User: A histidine sits on a loop beside the helical face of my target, a DUF302 domain-containing protein from Campylobacterales. My 63-residue minibinder is modelled across both.

Target: MKKTTFMDKYPVFSLTIDKSECKYETMQEVVEDLKAKIDAHPIAKFIALFDHYAHTKNINGEIAPEILDAKNIVFCFGAAIPNSKILAVRPRSIGLCETKDQFIVDFLEAPKEELHVLMETWAKSLAKA

Starting binder: SLWDSDFRRRMLRYARDYARNPGAFGVSIDEARAHIRSLYETAAEQGSDDLAEALREILRELP

Expert: That is target His41. The structures and binding outcomes here are all predictions, with no measured affinities behind them.

User: How does binding shift, if at all, with L2D/Y18Q/F25H?

Expert: It is predicted to shift downward. In the starting binder, Leu2 rests on target Leu15 and Lys124, Tyr18 hydrogen-bonds to target His41, and Phe25 lies against target Glu114. The more polar replacements may weaken those contacts, but the variant cannot be placed reliably. The start remains the working design.

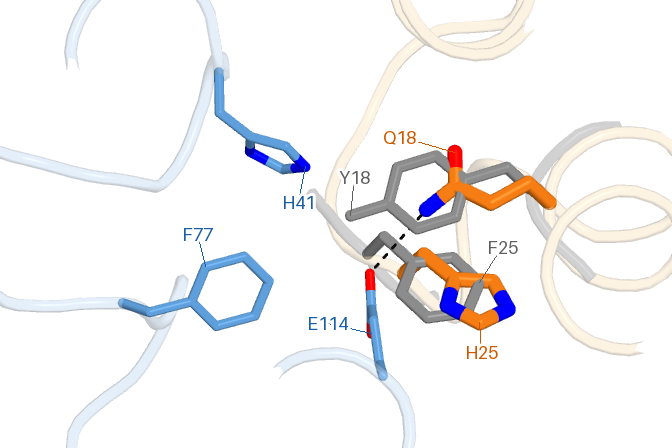
F25H and Y18Q near target His41, Phe77 and Glu114, with old side chains gray, new ones orange and target residues blue. The close-ups each come from a single predicted structure, whose polar contacts are dashed; the text goes by what most predictions agree on, which may be fewer bonds.

User: Is L2Y/Y14I/G26M predicted to improve on the working design?

Expert: No, a predicted step backward. Binder Tyr14, on helix 1, hydrogen-bonds to target His41, which isoleucine's side chain cannot do. The binder's loop residue Gly26 only grazes target Ile43. The new contacts are uncertain.

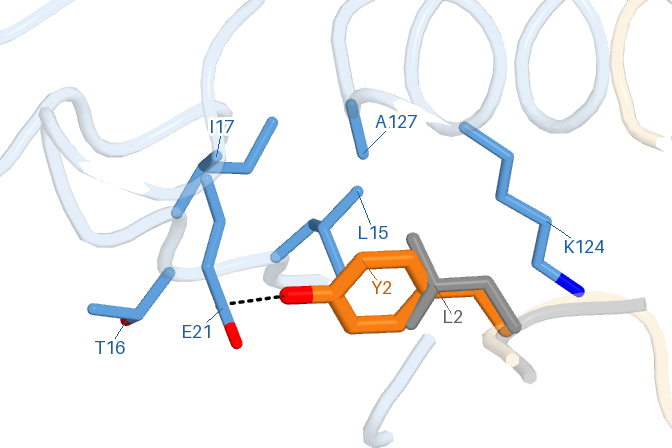
L2Y near target Leu15, Ile17 and Lys124.

User: Is F7L/Y18W/H35D worse at binding?

Expert: Yes, it is predicted to be far worse. Binder Phe7 originally lies across target Glu120, Thr121 and Lys124, while binder Tyr18 and His35 both meet target His41. Changing two of that histidine's partners may be costly, though no dependable pose confirms it.

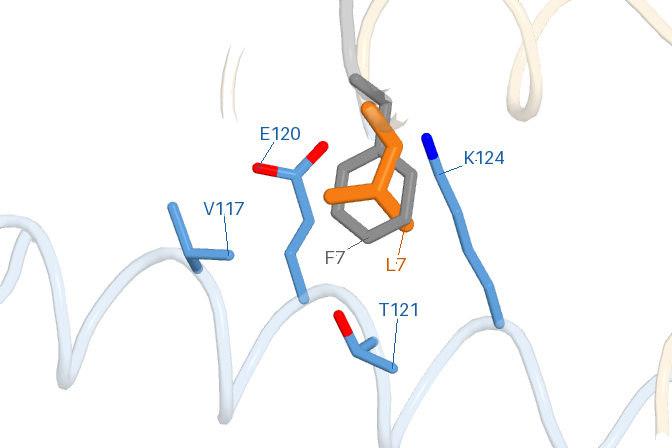
F7L near target Val117, Glu120, Thr121 and Lys124.

User: Evaluate L2W/W3G/R10L against the working design.

Expert: It is expected to underperform badly, and its placement is unresolved. Glycine removes the binder's Trp3 ring from target Lys124, and leucine cannot reproduce binder Arg10's salt bridges to target Glu113 and Glu120.

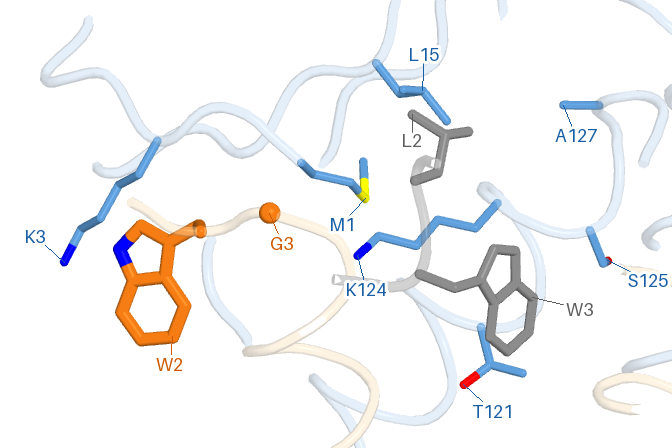
L2W and W3G, laid onto the earlier design's pose, near target Leu15, Thr121 and Lys124.

User: Is Y14F an improvement?

Expert: No, a large predicted step backward, with no trustworthy pose. Phenylalanine keeps the ring that lay against target Glu114 and Val117 and lacks only the hydroxyl. That suggests the hydrogen bond to target His41 matters greatly.

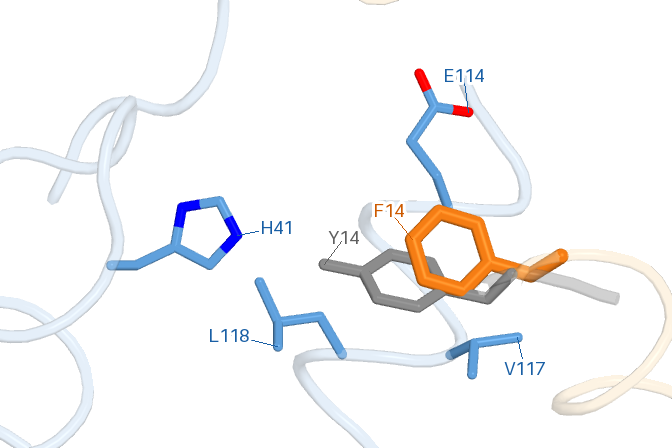
Y14F near target His41, Glu114, Val117 and Leu118.

User: I need something at least as good as the working design. Does E31M/T42E/Q46V clear that bar?

Expert: No, it is predicted to fall short. Along binder helix 2, Glu31 touches target Pro42, Thr42 brushes target Ser125, and Gln46 hydrogen-bonds to the backbone of target Ala127. Valine lacks the amide for that bond, but without a settled pose the cause is unclear.

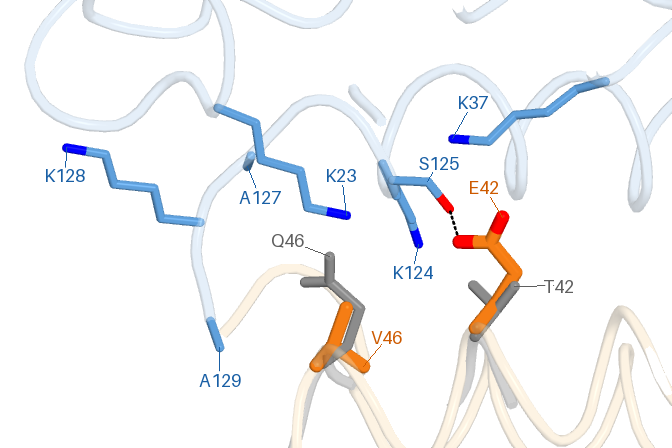
Q46V and T42E near target Lys23, Lys37, Ser125 and Ala127.

User: Which way does binding move with F7E/Y14V/Q46Y?

Expert: Downward, in the prediction. Binder Glu7 trades aromatic packing for a salt bridge to target Lys124 but sits near the like charge of target Glu120, which loses its bridge to binder Arg10. Binder Val14 still touches the target helix, without the His41 bond. These costs probably outweigh binder Tyr46's added hydrogen bonds to target Lys23 and the Ser125 backbone.

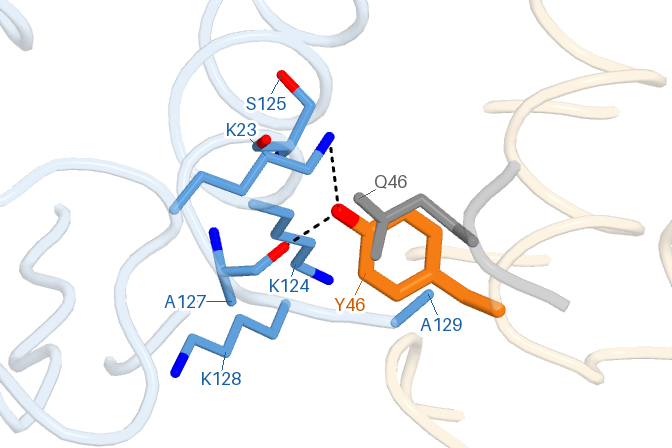
Q46Y near target Lys23, Ser125, Ala127 and Lys128.

User: Would F7L/E45M/Q46G improve on the working design?

Expert: No, it is computed to be a big step backward. Methionine cannot keep binder Glu45's salt bridge to target Lys23. Glycine removes the side chain bonded to target Ala127 and may loosen helix 2. No clear binding arrangement emerges.

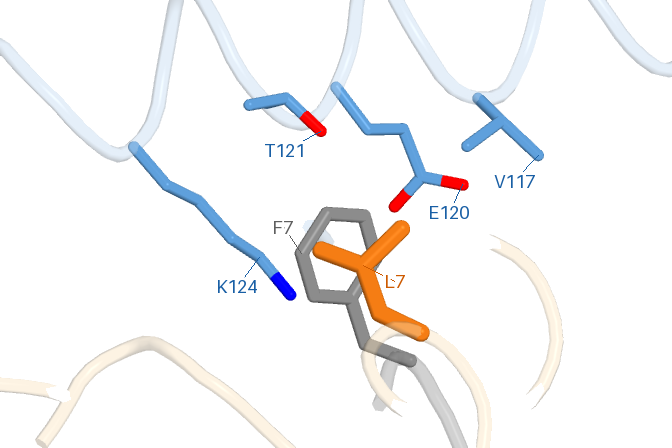
F7L beside target Val117, Thr121 and Lys124.

User: Does L2D/F7Y/G47N bind less well?

Expert: Yes, far less well by prediction. Aspartate puts charge where binder Leu2 met the nonpolar target Leu15, and tyrosine adds a hydroxyl to a ring lying on the target helix. Binder Gly47 only skims target Ala129. The pose is too uncertain to separate these effects.

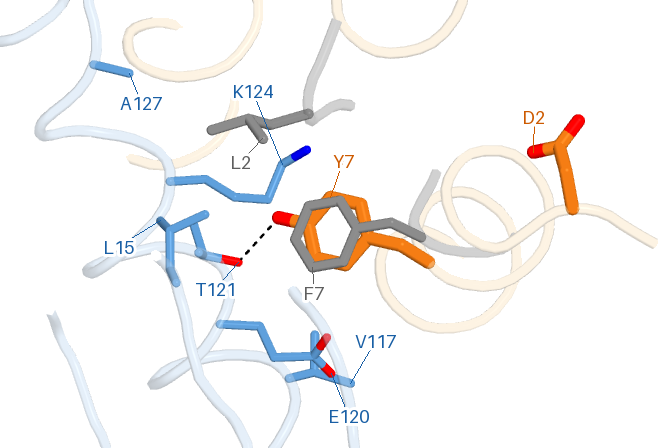
F7Y and L2D near target Leu15, Glu120 and Lys124.

User: How does F7R/R10A/F25I compare?

Expert: It is expected to underperform by a wide margin, with no reliable placement. The binder gives up two contacting aromatic rings and Arg10's salt bridges, and an arginine at position 7 apparently cannot compensate.

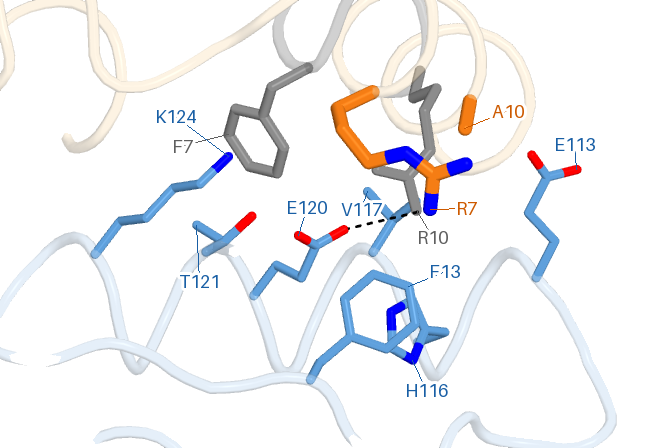
F7R and R10A near target Glu113, Val117 and Glu120.

User: Is M11L an improvement?

Expert: Yes, a predicted improvement, and it becomes the working design. On binder helix 1, Met11 touched target Thr121, whereas Leu11 meets target Val117. Binder Phe7 also reaches that valine, Trp3 gains target Thr121, and Gln46 bonds to the target's Ser125 backbone. The shorter, branched side chain probably seats the binder more snugly.

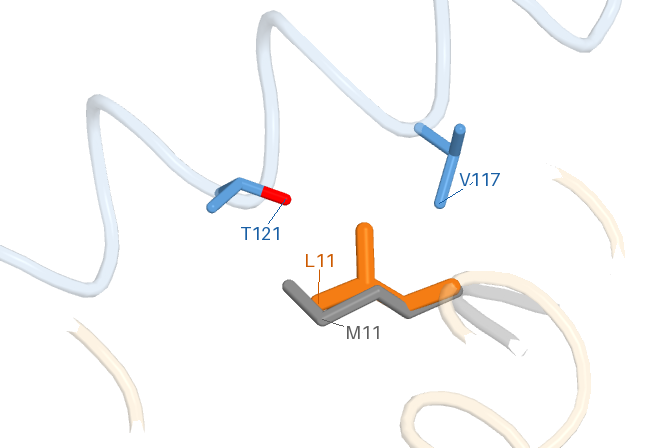
M11L near target Val117 and Thr121.

User: Does E31Q/T42M/A44V at least match that design?

Expert: Yes, it is predicted to surpass it, so all three mutations carry forward. Binder Met42 reaches target Lys37 and Thr121, where threonine hardly made contact. Binder Gln31 stays on target Pro42, Val44 makes no lasting contact, and Trp3 leaves target Thr121. Methionine's longer nonpolar reach is a plausible cause, though it is not tested alone.

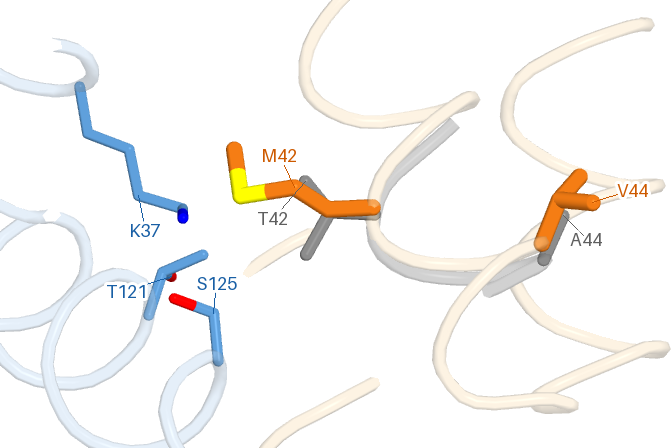
T42M and A44V near target Lys37, Thr121 and Ser125.

User: How does binding shift with L2F/V27M/H35N?

Expert: Sharply downward, as modelled. Binder Phe2 adds target Ile17 and Ala127, and Met27 keeps valine's contacts with target Pro42 and Ile43. However, binder Asn35 no longer touches target His41, and binder Tyr14 and Tyr18 both lose their hydrogen bonds to it. Extra packing elsewhere seems unable to replace that cluster.

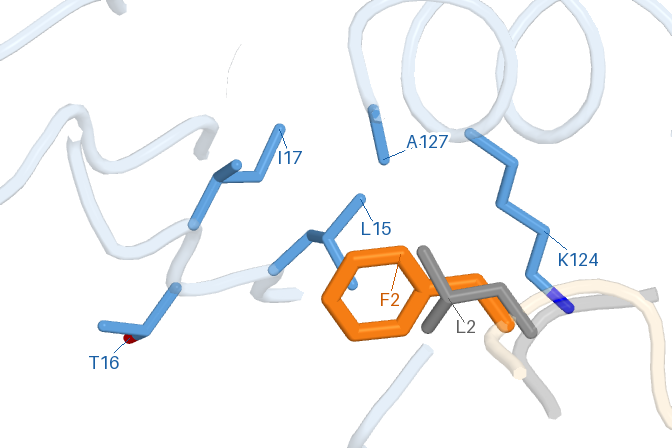
L2F near target Leu15, Ile17, Lys124 and Ala127.

User: Is L2A/L11M/Q46N predicted to improve on the working design?

Expert: No, a large predicted step backward. Binder Ala2 keeps the backbone bond to target Lys124 but misses target Leu15. Binder Asn46 loses the bond to target Ala127. Restoring Met11 undoes an earlier gain, with binder positions 7 and 11 both leaving target Val117, which probably contributes.

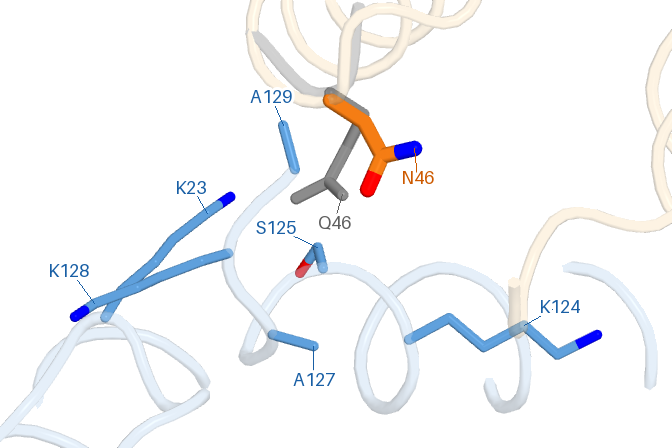
Q46N near target Lys124, Ala127, Lys128 and Ala129.

User: Is F7L/Y40R/Q46N worse than the working design?

Expert: No, it is predicted to be better and takes its place. Binder Asn46 exchanges the bond to target Ala127 for one to target Lys23, which loses its salt bridge to binder Glu45. The smaller binder Leu7 keeps only target Thr121, while the binder's first three residues gain packing. Position 40 has no steady contact before or after. F7L and Q46N also appear in poorer designs, so their effects may depend on context, and no single mutation earns the credit.

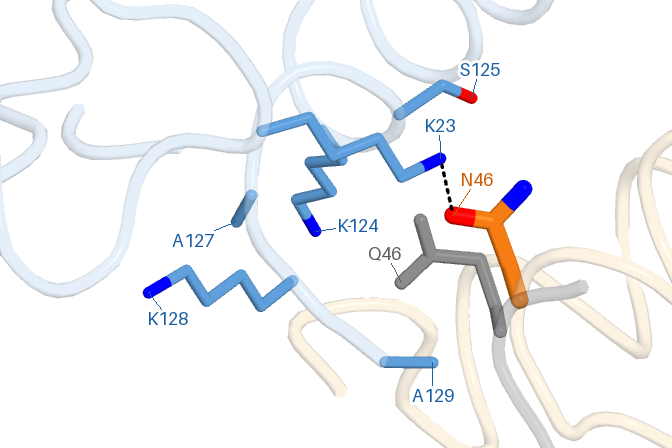
Q46N near target Lys23, Ser125 and Ala127.

User: Evaluate Y14A/N21D/N46Q against that design.

Expert: It is expected to underperform heavily. Binder Ala14 keeps only target Glu114, losing His41, Val117 and Leu118. Binder Gln46 regains bonds to the target's Ser125 and Ala127 backbone, and loop position 21 still has no stable contact. Losing the tyrosine is the likeliest cause, consistent with Y14F.

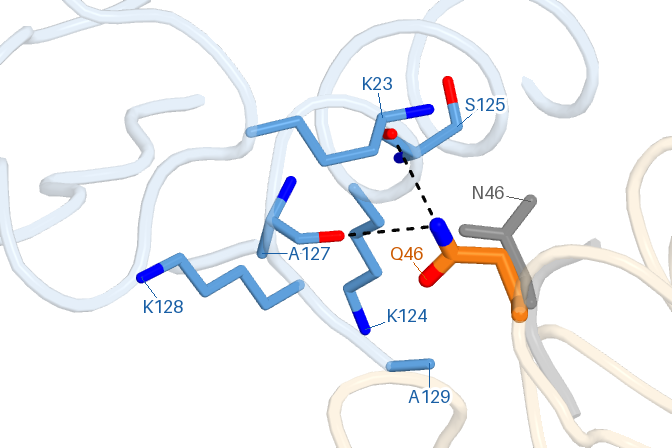
N46Q near target Lys23, Ser125 and Ala127.

User: Which design is best overall?

Expert: The one carrying F7L/M11L/E31Q/Y40R/T42M/A44V/Q46N, predicted to bind far better than the start.

Final binder: SLWDSDLRRRLLRYARDYARNPGAFGVSIDQARAHIRSLREMAVENGSDDLAEALREILRELP

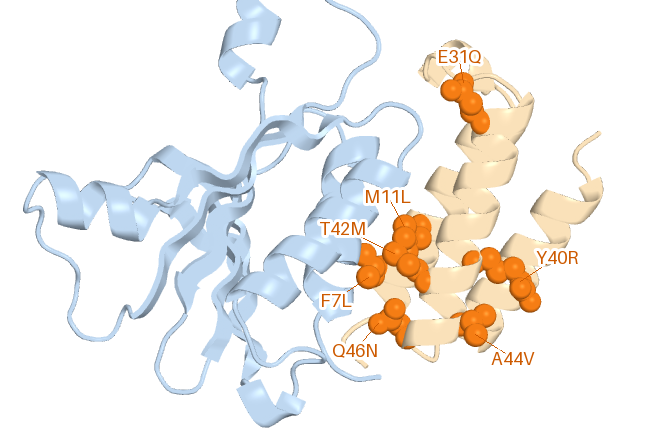
The final complex, with the target pale blue, the binder pale orange and side chains that differ from the start as orange spheres.

User: What does this target want from a binder?

Expert: The predictions favor surrounding target His41 with binder Tyr14, Tyr18 and His35, with the clearest evidence for Tyr14's hydroxyl. Along the target helix, they favor binder Arg10 pairing with target Glu113 and Glu120, and leucine over methionine at position 11, against target Val117.

Less certainly, they favor a nonpolar binder residue 2 reaching target Leu15, methionine at 42 against target Lys37, and an amide at 46 bonding to target Lys23 or the nearby backbone. Binder position 7 can take phenylalanine or, in the right context, leucine. The predictions argue against charge at positions 2 and 7, removing Arg10, and gaining peripheral contacts at the expense of the hydrogen bonds to target His41.